Q: What is the starting design, and how does it sit on its target?

A: The target is an SRPBCC family protein from Chloroflexota, and the binder is a 92-residue minibinder of three helices. All structures and outcomes here are computed, and none has been checked by experiment.

Q: The target's sequence is: MIVQEQFVSIKAPPATVERYLTDPQLMMEWRSPLVVLDPIEGELMTLGSKHKLRLKSLALAGSTYTVTERDSNHILLTIDGLWRGQELWRWFADGDRTIVQNRVEYEVPDPSLRVFVVGLGQIFASLDMRIQLDRLRMLIEGKGQPAAQAR

The starting binder, our first baseline, is: NGETTAELMRQVQRWEREGLAALDEIFAAAKASKATAKELTAEKKDLVRKYKKIVRKAKKAFKTGDYDEVYEDMGDVIKRLVRLLKKLKALQ

Predicted structure:
């Protein structure tokens, strides 16, 4: 079981942060360009929705993410496929800021692929998530700039 | 919350250490084909060099907010590792 967890502090109310975490158009501005989130069922990040996460440059099989919990402060996704486990998003107020937590717990069930898939995750996933969270923070905190205004 | 410089540096060092260890494991697992031993050694050496550069570029990019080169280089390394995996499965 691999566990990765990161936090970012964003100067914005939780409702604003939630919108950027869950609106597909806004997600395109901060989510990793290394991957594609293909909708399978429902709208992205809504309760019961499903999407596939896969590497953009490759037809390599990815994993299916199902939103199994969602409220105004968290999203829990169950992951099944090439890697399986859970991903947690939480966001909560801390004074005039919002703390965003991302936690991923996963394993690779196929022993013949485990070293490669875990290795790719260890090489890139933590760094990529840290970059995504920083991009998210900059996007939200920079919304006073004309080019960064969300619609 | 401002992340301290010391905290960022520890995270950068962790990424380098863990990424290099993961590359070691990937190439150790790839070593099954004797026909590719020389090629694997050269490829590993080049990917280690590129990954160290990615980590250094990421450290700089956290100051500027410009991650384009980091993502481009990460994409290249991912593509090369997946290509390696495909070659190894084709030899089975």
């Amino acid at each position: 079981m691999i566990v990765q967890e990161q936090f970012v502090s964003i100067k914005a109310p939780p409702a604003t942060v939630e919108r950027y975490l869950t609106d597909p158009q806004l997600m395109m501005e901060w989510r990793s360009p290394l991957v594609v989130l293909d909708p399978i069922e429902g709208e992205l990040m809504t309760l019961g929705s499903k999407h596939k996460l896969r590497l953009k440059s490759l037809a390599l099989a990815g994993s299916t993410y199902t939103v199994t919990e969602r409220d105004s402060n968290h999203i829990l996704l169950t992951i099944d496929g090439l890697w399986r486990g859970q991903e947690l998003w939480r966001w909560f107020a801390d004074g005039d800021r919002t703390i965003v937590q991302n936690r991923v717990e996963y394993e690779v069930p196929d022993p013949s692929l485990r070293v490669f898939v875990v290795g790719l995750g260890q090489i890139f996933a933590s760094l990529d998530m840290r970059i995504q969270l920083d991009r998210l923070r900059m996007l939200i905190e920079g919304k006073g700039q004309p080019a960064a205004q969300a619609r | 919350n401002g992340e301290t410089t010391a905290e960022l540096m520890r995270q950068v060092q962790r990424w380098e250490r863990e990424g290099l260890a993961a590359l070691d494991e990937i190439f150790a697992a790839a070593k099954a084909s004797k026909a590719t031993a020389k090629e694997l050694t050269a490829e590993k050496k080049d990917l280690v060099r590129k990954y160290k550069k990615i980590v250094r570029k990421a450290k700089k990019a956290f100051k500027t907010g410009d991650y384009d080169e980091v993502y481009e280089d990460m994409g290249d390394v991912i593509k090369r590792l997946v290509r390696l995996l495909k070659k190894l499965k084709a030899l089975q």

Which parts meet?

A: The binder lies along a largely hydrophobic helical stretch of the target, from V115 to R135. Its helix 1 meets target F116, I123 and R130, helix 2 meets I123 and L127, and helix 3 covers F116, L120, F124 and nearby L34.

Q: What does the swap F62->M do in binder helix 2?

A: The calculation shows no real preference. The phenylalanine rests against target L127, R130 and I131, while methionine keeps only R130. Binder Q11 also loses its hydrogen bonds to target Q6 and R130, apparently at little cost. F62 stays.

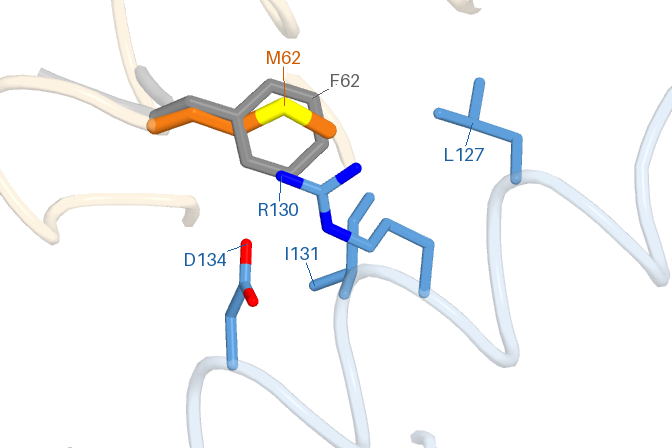
F62->M near target L127, R130, I131 and D134, with the old side chain gray, the new one orange and target residues blue. Each close-up shows one of several predicted models, with close polar atoms joined by dashes; some don't hold up in repeat predictions, and the text doesn't count them.

Q: And W15->T, in helix 1?

A: It is predicted to weaken binding. The tryptophan hydrogen-bonds to target S126 and lies against L127 and R130. Threonine meets Q122 and I123 instead, and binder A22 loses target G119 and I123. A small polar side chain probably covers too little of this surface.

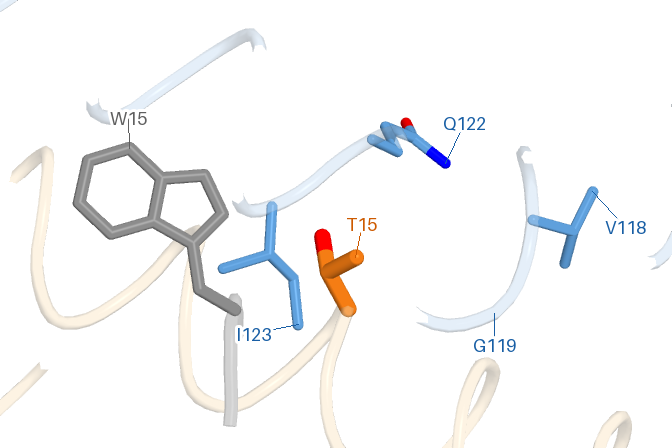
W15->T near target G119, Q122 and I123, with the old binder overlaid on the new pose.

Q: How does M74->F fare in helix 3?

A: Predicted binding is about the same. Both side chains touch target L34 and F124, and the ring trades D128 for L127. This greasy patch seems to accept either hydrophobic shape, and the baseline keeps M74.

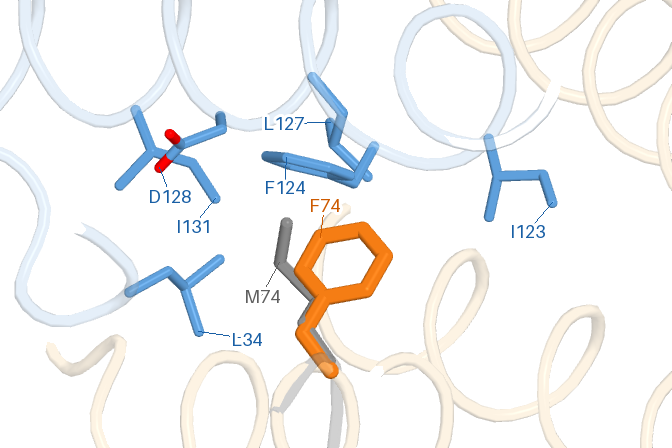
M74->F among target L34, F124, L127 and D128.

Q: What about V82->A, further along that helix?

A: The swap is neither favored nor disfavored. Alanine still reaches target L58, so valine's extra methyl groups appear to add little. It is not adopted.

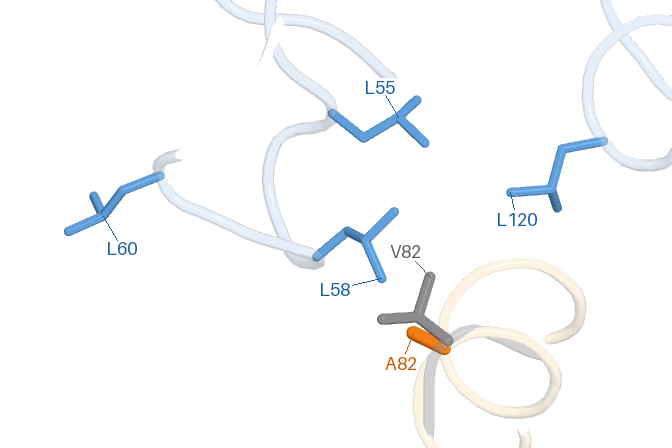
V82->A beside target L55, L58 and L60.

Q: What follows from Y67->S, in the loop before helix 3?

A: That candidate is predicted to destabilize the complex. Tyrosine lies across target I131, D134 and R135 and hydrogen-bonds to D134. Serine only grazes I131 and R135. It too has a hydroxyl, but presumably lacks the reach to make the bond and the ring to cover the surface.

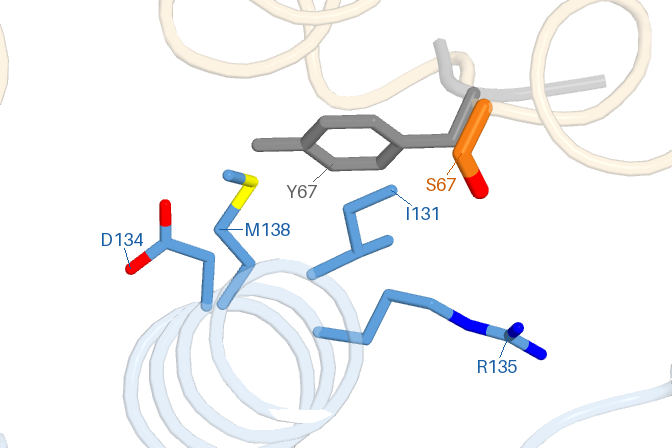
Y67->S facing target I131, D134, R135 and M138.

Q: How about I26->Y, in helix 1?

A: It leaves predicted stability essentially unchanged. Isoleucine contacts target F116 and G119, whereas tyrosine meets S112 in a shifted pose. New contacts from binder T4, L8 and V12 may offset the loss. I26 remains.

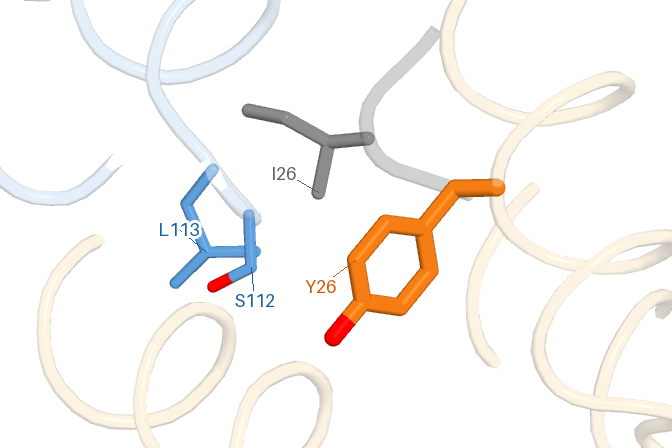
I26->Y near target S112 and L113, with the old binder overlaid on the new pose.

Q: And L23->I, a turn earlier?

A: The calculation treats it much like the baseline, which stands. Leucine touches target I123 and isoleucine touches L120, so one hydrophobic contact replaces another.

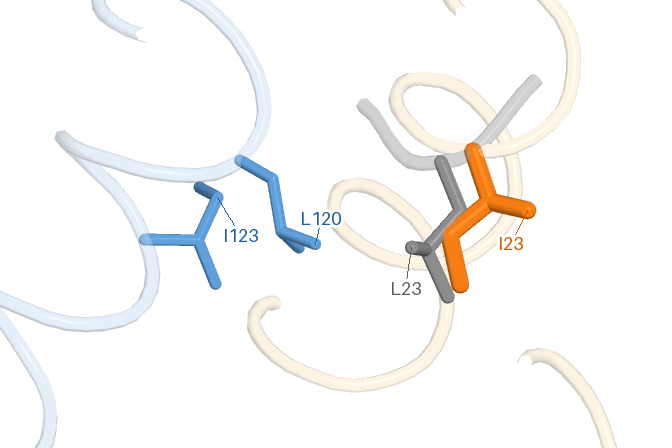
L23->I beside target L120 and I123.

Q: Does E3->P matter, near the binder's N-terminus?

A: It has no appreciable predicted effect. Neither residue makes lasting contact with the target, and proline is generally tolerated at the start of a helix. E3 stays.

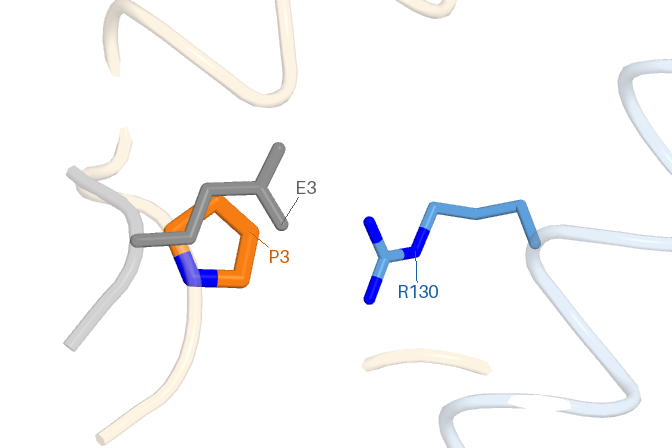
E3->P with target R130.

Q: What does I54->W do in helix 2?

A: The calculation disfavors it. Isoleucine only brushes target L127, while tryptophan presses against both F124 and L127. However, binder Q11 and W15 lose their hydrogen bonds to the target. Those bonds also vanish in neutral candidates, so the contacts don't settle the cause, though the bulky ring may crowd the interface.

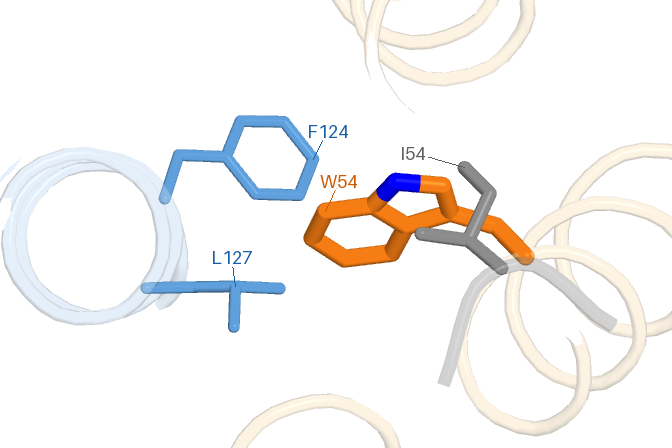
I54->W against target F124 and L127.

Q: Returning to binder position 15, what about W15->F?

A: Predicted binding holds roughly steady. The hydrogen bond to target S126 goes, but the pose shifts and phenylalanine settles against I123, F124 and L127. Taken with the threonine result, this suggests that aromatic bulk matters more here than that bond. The baseline keeps W15.

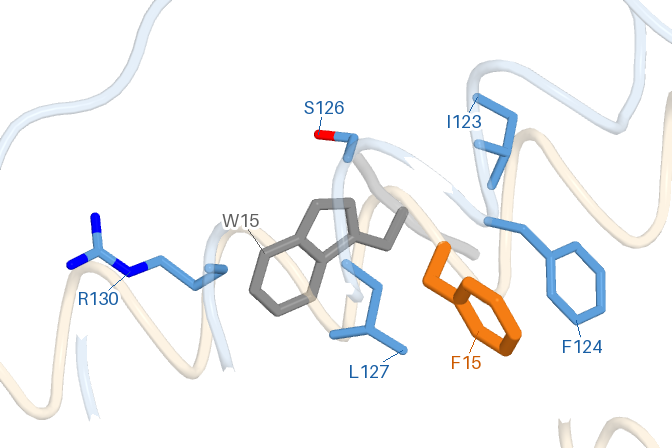
W15->F among target I123, F124, S126, L127 and R130.

Q: What happens with L81->E, in helix 3?

A: The complex is predicted to be about as stable as before. Leucine touches target L120, and glutamate touches F116 as the binder repositions. A charge beside hydrophobic residues is usually costly, and the contacts don't clearly explain the tolerance. L81 stays.

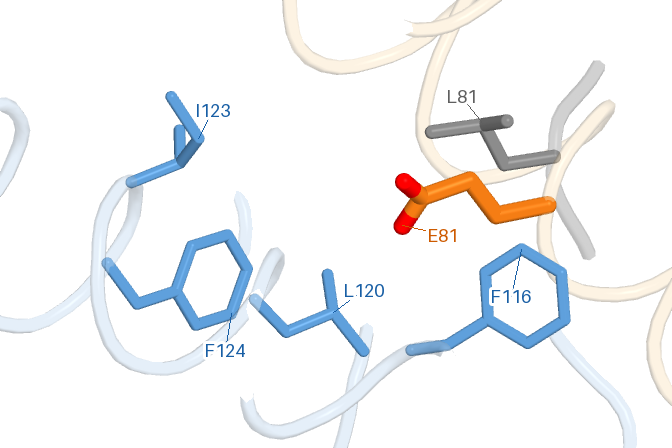
L81->E near target F116, L120, I123 and F124.

Q: And T4->F, early in helix 1?

A: This swap is predicted to strengthen binding, and the candidate becomes the baseline. Threonine has no consistent partner, whereas phenylalanine lies against target L127 and R130, a good match for a ring that can cover both leucine and arginine's long side chain. The pose shifts, bringing binder L8 onto target L127, V12 onto I123 and W15 onto G119. This added packing likely outweighs the hydrogen bonds that binder Q11 and W15 give up.

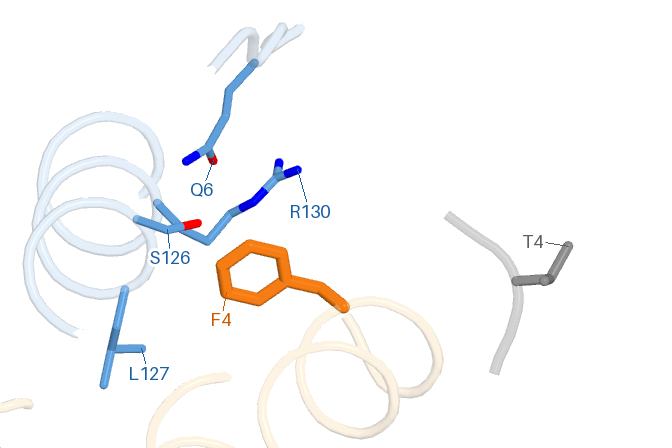
T4->F near target Q6, S126, L127 and R130, with the old binder overlaid on the new pose.

Q: With F4 in place, how does L81->F do?

A: The calculation finds little difference. The ring keeps leucine's contact with target L120 and adds F116, yet is not favored for it. Since glutamate is also tolerated, this position seems permissive. L81 is retained.

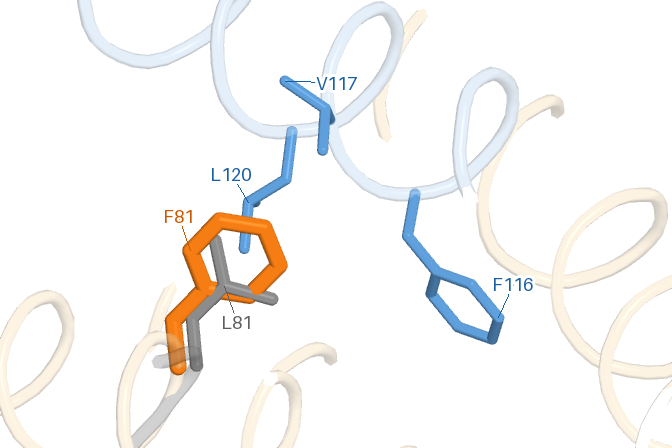
L81->F beside target F116, V117 and L120.

Q: What about Y71->E, in helix 3?

A: It is strongly disfavored by the calculation. Tyrosine nestles among target P33, L34, I131 and R135 and hydrogen-bonds to D128. Glutamate keeps P33 and forms a salt bridge with R135, but puts its negative charge near D128. The pose changes, and binder F4 and L8 lose their hold on target L127. Repulsion and lost packing probably overwhelm the salt bridge.

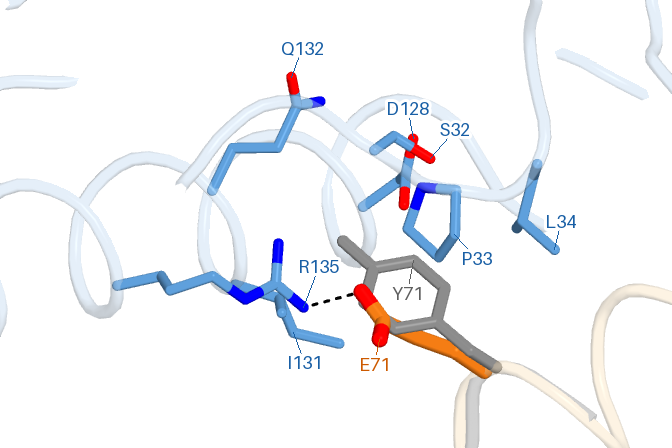
Y71->E among target P33, L34, D128, I131 and R135.

Q: How does Y51->A fare in helix 2?

A: It is predicted to stabilize the complex and joins F4 in the baseline. Tyrosine contacts target I123 and F124, while alanine has no regular partner. Elsewhere, binder W15 gains a hydrogen bond to the backbone of target F116, and binder I26 now packs against that residue, although a salt bridge between binder K89 and target D110 disappears. Removing the ring may let helix 1 seat better.

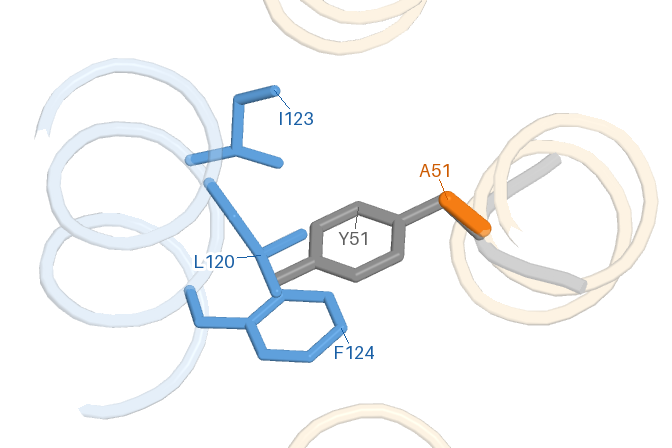
Y51->A near target L120, I123 and F124.

Q: And L23->R, in helix 1?

A: The prediction is for much weaker binding. In this baseline, leucine sits against target F116. Arginine finds no steady contact, and binder W15, A22 and I26 lose F116 too. Given that isoleucine is tolerated in the earlier baseline, the position appears to need a hydrophobic side chain.

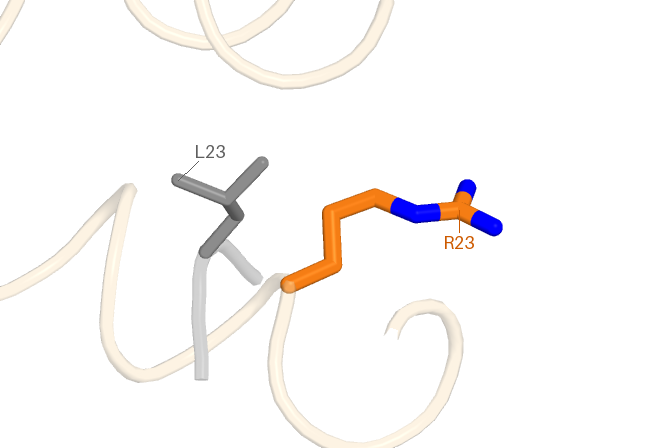
L23->R, with the old binder overlaid on the new pose and no target residue close enough to draw.

Q: Which design comes out best overall?

A: The one carrying T4->F and Y51->A. The calculation strongly favors it over the start and models its interface with confidence.

Its sequence is: NGEFTAELMRQVQRWEREGLAALDEIFAAAKASKATAKELTAEKKDLVRKAKKIVRKAKKAFKTGDYDEVYEDMGDVIKRLVRLLKKLKALQ

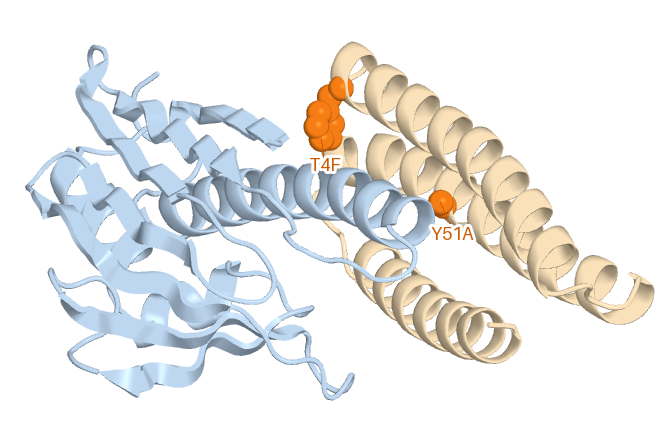
The whole final complex, with the target pale blue, the binder pale orange and the changed side chains as orange spheres.

Q: So what does this target want from a binder?

A: The predictions favor broad hydrophobic coverage of target F116, L120, I123, F124, L127 and I131. On the binder, that means an aromatic ring at position 4 against target L127 and R130, a large aromatic at 15, and an aliphatic residue at 23 beside target F116. Binder Y67 and Y71 supply both packing and hydrogen bonds, to target D134 and D128 respectively. A small residue is favored at binder position 51, at least with F4 present, while 3, 26, 62, 74, 81 and 82 tolerate the swaps tried.

The predictions argue against small polar residues at binder positions 15 and 67, arginine at 23, tryptophan at 54, and a negative charge at 71 beside target D128. Extra contacts from one side chain are not enough, and what seems to count is how well the whole binder settles around them.